Target, an archaeal glutamine amidotransferase domain-containing protein: MTTIPVVYVKGQYNHLIVRNLKELGVESKLLSPSVPLERLESMNPDALVMGGGPQSVRSPDQLTGELADAAQLIRQVKLPMLCICVTHQLLATAFGGVTEAARKPEFGPVEISVIDEGRILEGLGPSFTAWESHNDEVVKAPDGFHVLAKSNNCAIEAMRHDNRPIFGVQFHPEVSHTLKGVNLFKNFLRIVEENK

Starting design, an 81-residue minibinder: GFKEAVEEAVREIYESEGDHEAEAFAVLGEEDGEIDRFSVILIKKNGRVRVEVYDDVYDVPLSEVEAVLELYEDEIEEASQ

Predicted starting complex, target first:
Amino acid sequence: MTTIPVVYVKGQYNHLIVRNLKELGVESKLLSPSVPLERLESMNPDALVMGGGPQSVRSPDQLTGELADAAQLIRQVKLPMLCICVTHQLLATAFGGVTEAARKPEFGPVEISVIDEGRILEGLGPSFTAWESHNDEVVKAPDGFHVLAKSNNCAIEAMRHDNRPIFGVQFHPEVSHTLKGVNLFKNFLRIVEENK
Amino acid sequence: GFKEAVEEAVREIYESEGDHEAEAFAVLGEEDGEIDRFSVILIKKNGRVRVEVYDDVYDVPLSEVEAVLELYEDEIEEASQ
């Protein structure tokens, strides 16, 4: 039985992440970013998904409260990880990349162009429609990451660590308007199972 | 609040033409780092609606969606506070 908790950072779609994982036969539940590491370890998780949220993470000084806790989980947990929306931005801001206010914010359906499948986007190329809801964007990937996808208005729609199974996506694969979203979760699950 | 979000989700399902999805979500609390939550997900397809409430699943005609949600009336009201 694969176990993949979802870290709740106040986003409106985090429960849909849990739903997507459960539909794939994965045990999942929502956790606070402040979950004690001992409690998390006792669940024997195989991976984490970091959810979206309404916060701004343009500088390290904004990483307070739940965002600081979420950043700490990203730093300390050595499991496969998928960071969605704000936590994709958090991954950049906390680890040497750059997040800025988007020049052209994206809301609703957006065409995503696949640059490199990076395993997480396998079968989604050359392009797909994804649901977006963001005012900020990653403009520089963290050290040791590379870009997987872009849109006309957002240069980094997806990124991954070069060697570790750590992925970030700006769009929302968990919502039904991202038609191939379930395929992204299947790809992530395959990566998680191979990493066990 | 959550009750208003559920009512909006129901309105979306009733008013939409054809297949449609709508949802509502509330956090009930946190215990030992685990988020306790309540969600309602409505998936309309071919005039029928899959109603996912907590971990329960119902498949009913569109006309019966509110009756199913009435089974959770107290929980929905409590989640709105």

The site on the target includes a helical stretch bearing H15, L16, R19, K22 and E23, the loop residues Y8, Q12, K29 to S32 and S176, and the helical residue R39. The binder faces it mainly with three strands. All structures and outcomes described here are computed predictions, and none has been measured. Each step is compared with the baseline, the best design up to that point.

## Step 1: I35->Y

Binder I35, on strand 2, rests against target Y8, L30, L31 and S32 and shares a backbone hydrogen bond with L30. With I35->Y, predicted binding is far looser. The variant cannot be placed reliably on the target, perhaps because a ring is too bulky for this space. I35 stays.

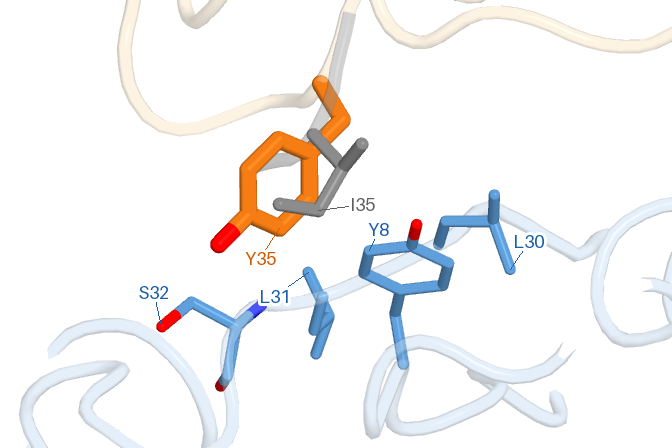
I35->Y laid onto the earlier design's pose near target Y8, L30, L31 and S32, with the old side chain gray, the new one orange and target residues blue. Throughout, dashed lines are the polar contacts of just the one model drawn; the text goes by what most predictions agree on, which may be fewer bonds.

## Step 2: E34->D

Binder E34, on strand 2, touches target K29 and L31 and forms salt bridges with K29 and R39. If E34->D is made, the binder is expected to bind about equally well. The shorter aspartate loses the packing but keeps both bridges, which may be enough, although binder D32 loses its own bridge to R39. The change is not adopted.

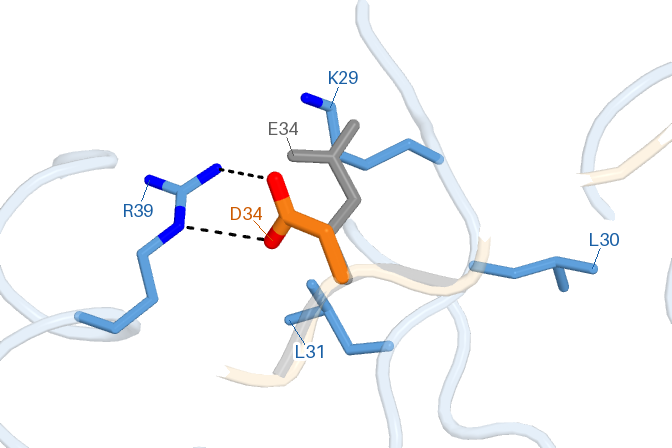
E34->D beside target K29, L30, L31 and R39.

## Step 3: F25->P

Binder F25, on strand 1, lies against target Y8, H15 and L30. Modelled binding by the F25->P variant trails the baseline by a wide margin, and no dependable pose emerges. Proline removes both the aromatic ring and a backbone hydrogen-bond donor, so it probably harms packing and strand geometry together. F25 stays.

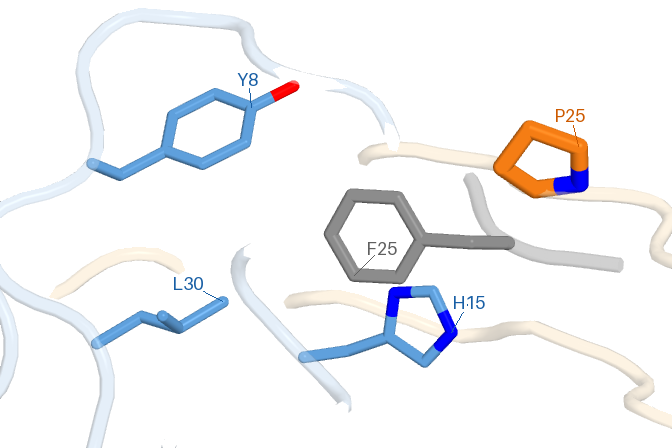
F25->P with target Y8, H15 and L30.

## Step 4: F25->E + S39->D + E52->W

Binder F25 contacts target Y8, H15 and L30, while binder S39 on strand 2 only grazes H15. Binder E52 on strand 3 packs and pairs its charge with target R19, but lies near the similarly charged target E23. The predicted effect of the combination is reduced engagement. Its bound position is uncertain, and no single change can be blamed, though placing carboxylates near a largely nonpolar patch is a plausible cost. The combination is dropped.

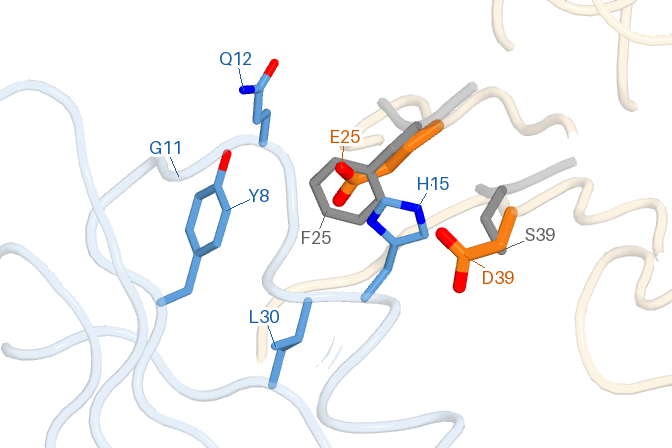
F25->E + S39->D near target Y8, G11, Q12, H15 and L30.

## Step 5: E52->W

Here binder E52, bridged to target R19 and close to target E23, is changed alone. Introducing E52->W gives tighter predicted binding. The indole lies against target R19, K22 and E23 and hydrogen-bonds to that glutamate. Binder E21 gains a salt bridge to R19, and binder I41 reaches target H15. The gain probably comes from replacing charge repulsion with a broad ring that covers the aliphatic stems of these charged residues. W52 enters the baseline.

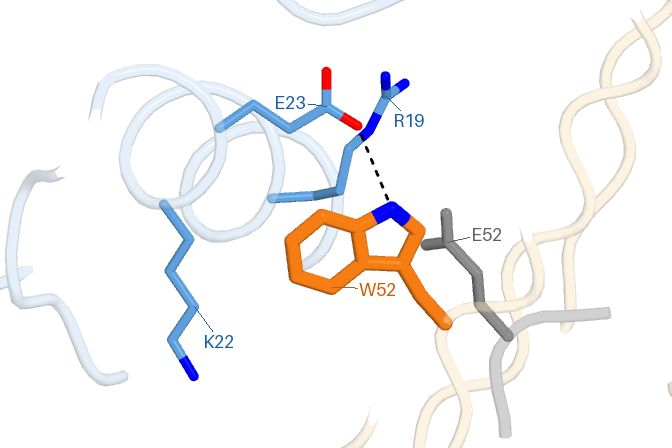
E52->W with target R19, K22 and E23.

## Step 6: I43->R

Binder I43, on strand 2, leans on target R19. With I43->R, the binder is predicted to bind better. The contacts do not explain this: R43 brings a positive charge near R19, while packing is lost between binder E30 and target S32 and between binder W52 and target K22. R43 is carried forward.

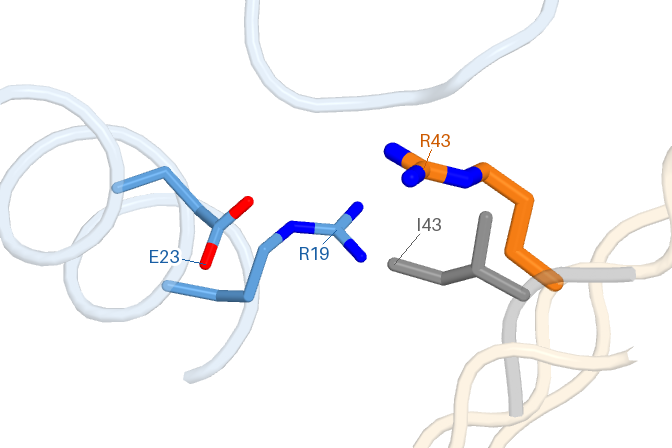
I43->R near target R19 and E23.

## Step 7: F25->V

Valine replaces the binder ring that meets target Y8, H15 and L30. Computed binding by F25->V falls far behind the baseline. No reliable bound arrangement is found, and a small branched side chain likely cannot span those partners. F25 stays.

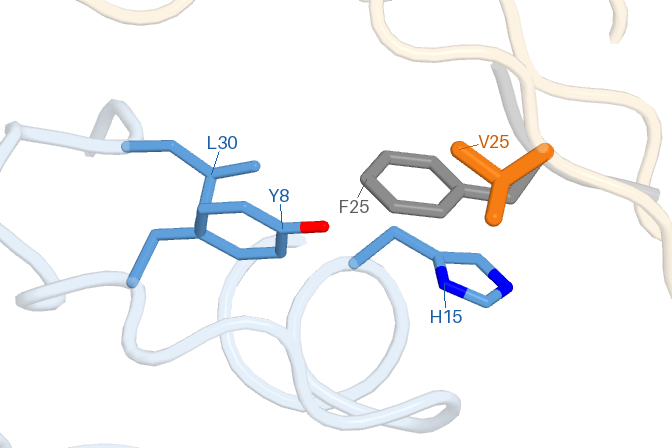
F25->V with target Y8, H15 and L30.

## Step 8: F25->I

Isoleucine, one carbon larger than valine, takes the place of binder F25 opposite target Y8, H15 and L30. The predicted effect is a large reduction in engagement, again with no trustworthy pose. Hydrophobicity alone seems insufficient, which suggests that this patch favors the reach and flat face of an aromatic ring. The baseline is unchanged.

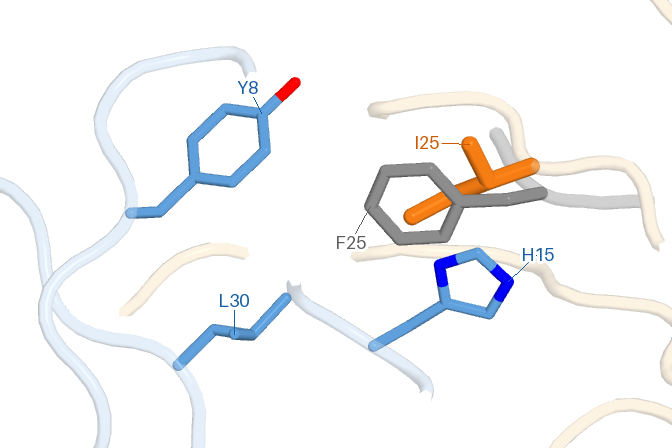
F25->I with target Y8, H15 and L30.

## Step 9: E30->A

Binder E30, on strand 1, hydrogen-bonds to target S32. Introducing E30->A loosens predicted binding. Alanine makes no persistent contact with the target, so the missing hydrogen bond is the likely cost. E30 stays.

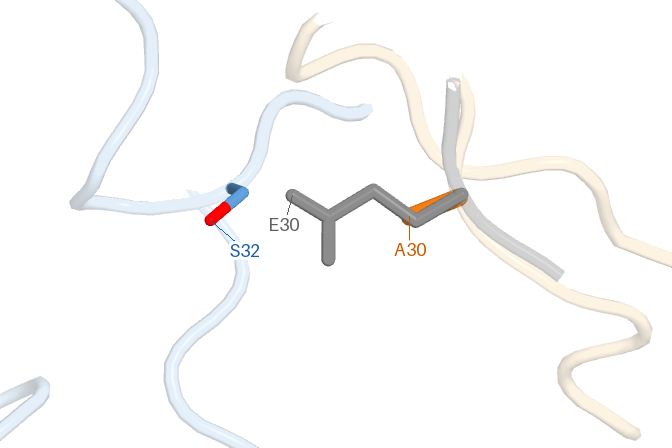
E30->A beside target S32.

## Step 10: I41->V

Binder I41, on strand 2, sits against H15, L16 and R19 of the target helix. If I41->V is made, the binder is expected to bind about as well as before. Valine reaches only L16, but binder S39 gains a hydrogen bond to H15, which may offset the lost packing. The baseline keeps I41.

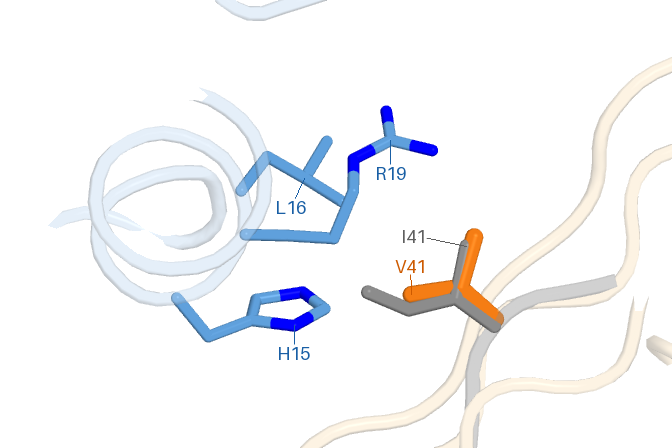
I41->V with target H15, L16 and R19.

## Step 11: G33->Y

Binder G33, in a loop, shares a backbone hydrogen bond with target S32. Modelled binding by G33->Y resembles that of the baseline. Tyrosine keeps this bond and adds packing against target S32, S34, V35 and P36, but binder E30 loses its hydrogen bond to S32. The gain and loss may cancel, and G33 stays.

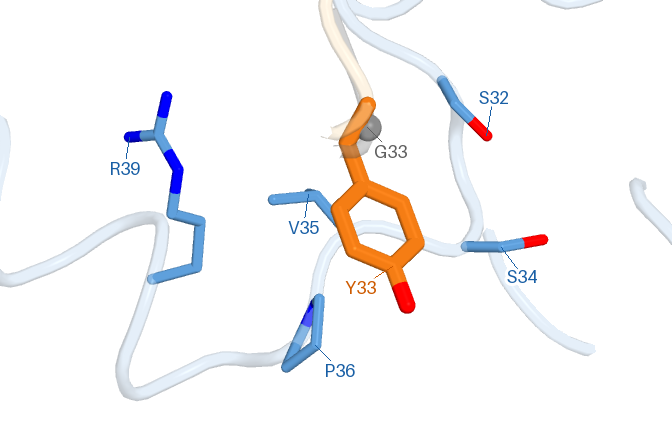
G33->Y near target S32, S34, V35, P36 and R39.

## Step 12: W52->Y

Binder W52 covers target R19 and E23 and hydrogen-bonds to the latter. The computed effect of W52->Y is weaker engagement. Tyrosine makes the same kinds of contact, so these alone do not account for the difference. Its smaller ring may cover the helix less well, and binder E21 also loses its salt bridge to R19. W52 stays.

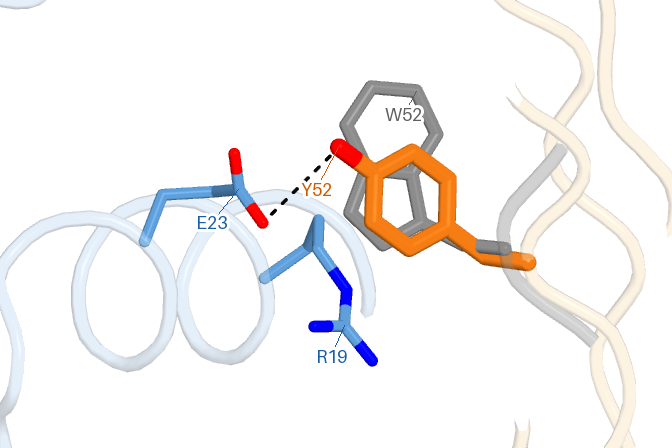
W52->Y with target R19 and E23.

## Step 13: S39->T

In the baseline, binder S39 is in contact with target H15. Introducing S39->T makes predicted binding much looser. Threonine still touches H15, but binder E23 loses its hydrogen bond to that histidine. Among other shifts, binder R43 replaces binder R50 as the salt-bridge partner of target E23. The extra methyl group may crowd H15 and unsettle the surrounding fit. S39 stays.

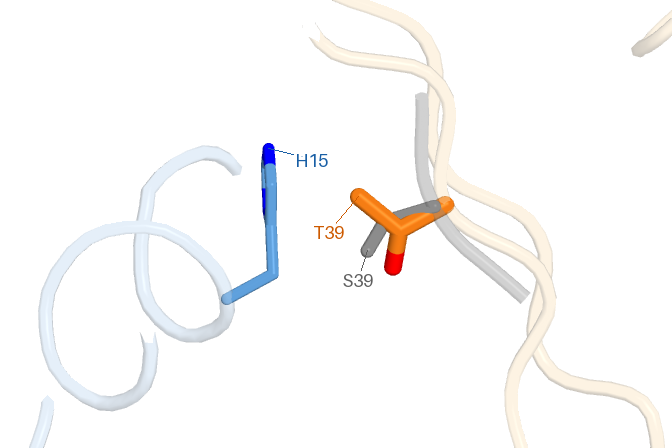
S39->T beside target H15.

## Step 14: Y54->N

Binder Y54 lies in a loop and has no lasting contact with the target. With Y54->N, the binder is predicted to bind far better. Asparagine has no lasting contact either, so the effect appears indirect. Binder D55 now touches target K22, binder R37 is no longer close to that like charge, and binder E30 regains packing against target S32. The smaller residue may let the loop settle more favorably, though these shifts do not clearly explain so large a gain. N54 joins the baseline.

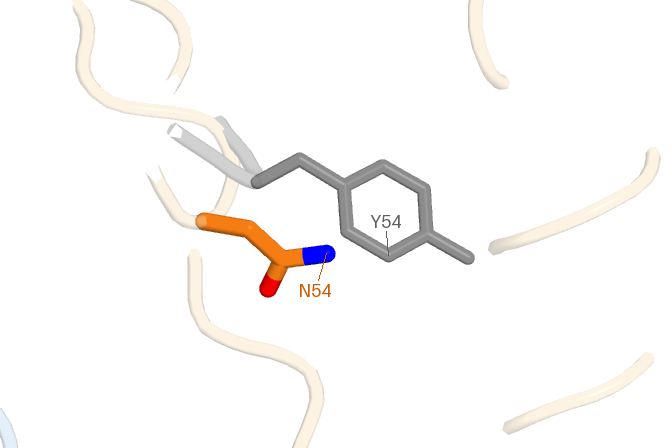
Y54->N, with no target residue close enough to be drawn.

## Step 15: E23->S + F25->W + R37->Y

Binder E23, on strand 1, touches and hydrogen-bonds to target H15. Binder F25 meets target Y8, H15 and L30, and binder R37, on strand 2, rests on L30. Predicted binding by the triple variant surpasses that of the baseline.

W25 keeps the partners of phenylalanine, extends to target Q12 and N14, and hydrogen-bonds to H15 and the Q12 backbone. S23 preserves the hydrogen bond to H15, while Y37 lies against both H15 and L30. Target R19 loses its bridge to binder E21 but gains one to binder D55, plus a hydrogen bond with the backbone of binder N54. Fuller enclosure of H15 is a plausible reason for the gain, but the credit cannot be divided among the changes. All three are carried forward.

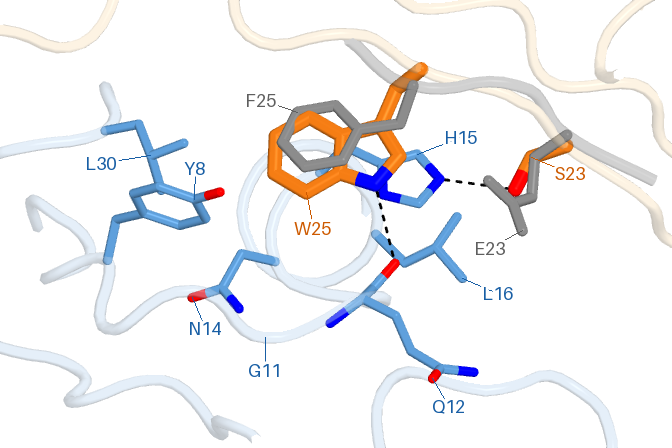
F25->W + E23->S with target Y8, G11, Q12, N14, H15, L16 and L30.

## Step 16: S23->T + G33->I + W52->D

Binder S23 hydrogen-bonds to target H15, binder G33 pairs with the backbone of target S32, and binder W52 covers target R19 and E23. The modelled effect of changing all three is reduced engagement.

T23 and I33 keep their hydrogen bonds and add packing, the former against target L16 and the latter against target L31, V35 and R39. D52 bridges to R19 but returns a negative charge to the vicinity of target E23, which now pairs with binder R43 and R50. Binder S39 and N54 lose their contacts with H15 and R19, respectively. Loss of the indole is a likely cost, consistent with steps 5 and 12, but it is not isolated here. None of the changes is kept.

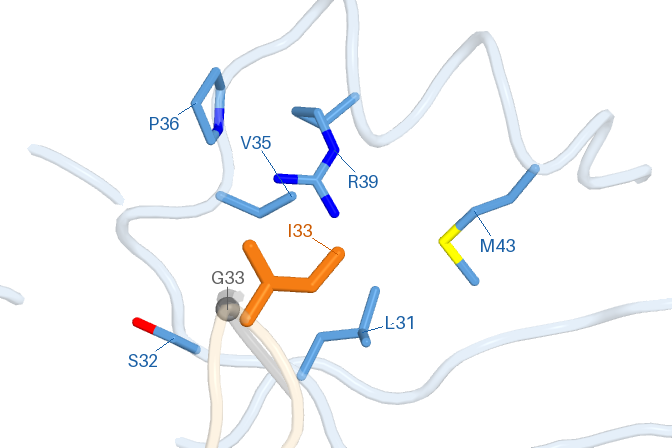
G33->I near target L31, S32, V35, P36, R39 and M43.

## Step 17: Y37->F

Binder Y37 lies against target H15 and L30. With Y37->F, predicted binding holds steady. Phenylalanine keeps both contacts and adds target V18, suggesting that the hydroxyl contributes little. Y37 stays.

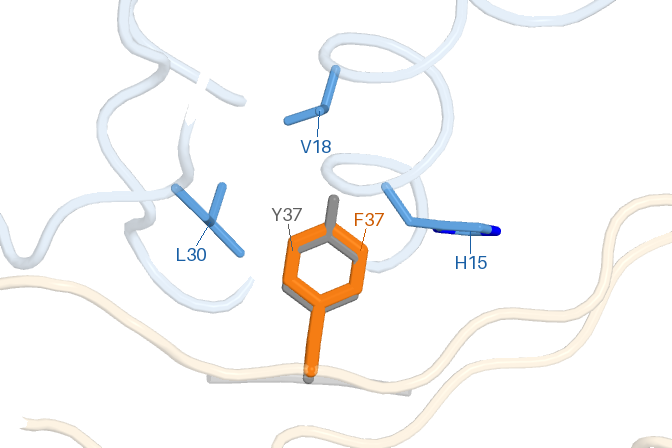
Y37->F with target H15, V18 and L30.

## Step 18: E34->S

Binder E34 touches target K29 and forms salt bridges with target K29 and R39. If E34->S is made, the binder is expected to bind about equally well. Serine offers only a hydrogen bond to R39, so the bridges seem to add little net benefit, as is common where water competes for charged groups. E34 stays.

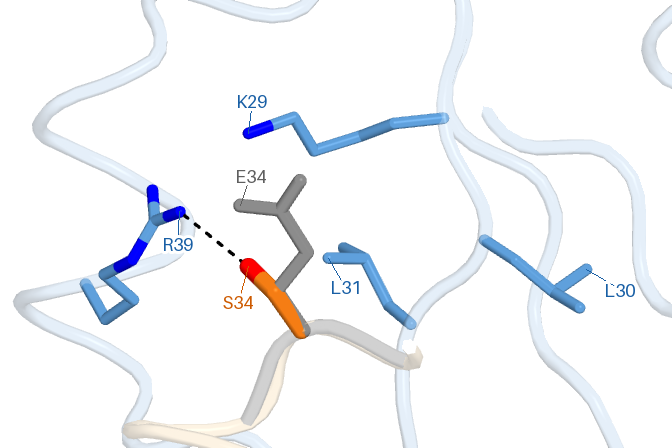
E34->S beside target K29, L30, L31 and R39.

## The best design and what the target favors

The best design is that of step 15, which differs from the start by E23->S + F25->W + R37->Y + I43->R + E52->W + Y54->N. It is predicted to bind far better than the starting design, and its interface is modelled with confidence.

Final design: GFKEAVEEAVREIYESEGDHEASAWAVLGEEDGEIDYFSVILRKKNGRVRVWVNDDVYDVPLSEVEAVLELYEDEIEEASQ

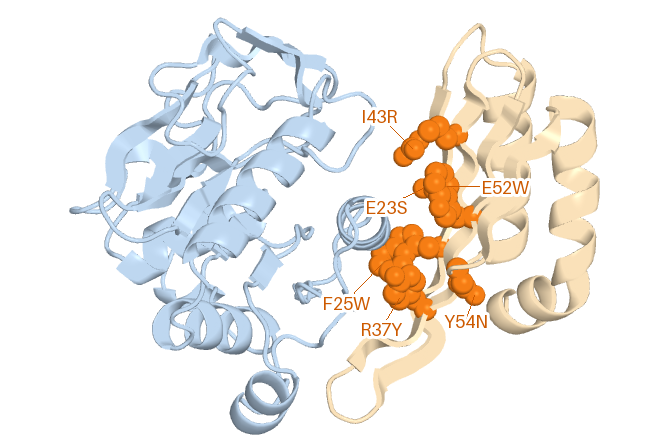
The whole final complex, with the target pale blue, the binder pale orange and side chains that differ from the start shown as orange spheres.

The predictions favor aromatic binder residues at two places. Position 25 needs a ring against target Y8, H15 and L30, either phenylalanine or tryptophan, although tryptophan is tested only alongside other changes. At position 52, over target R19 and E23, tryptophan is preferred to tyrosine or glutamate.

Around these anchors, the predictions favor binder I35 beside target L30, a small serine at binder position 39 beside target H15, and a hydrogen-bonding side chain at binder position 30 for target S32. Binder N54 is strongly preferred to tyrosine, and binder R43 is preferred to isoleucine, though direct contacts explain neither result. There is more latitude at binder positions 33 (glycine or tyrosine), 34 (glutamate, aspartate or serine), 37 (tyrosine or phenylalanine) and 41 (isoleucine or valine).

The binder changes that the predictions disfavor most are proline, valine or isoleucine at 25, tyrosine at 35 and threonine at 39. Alanine at 30 and a smaller ring or an acid at 52 are also best avoided.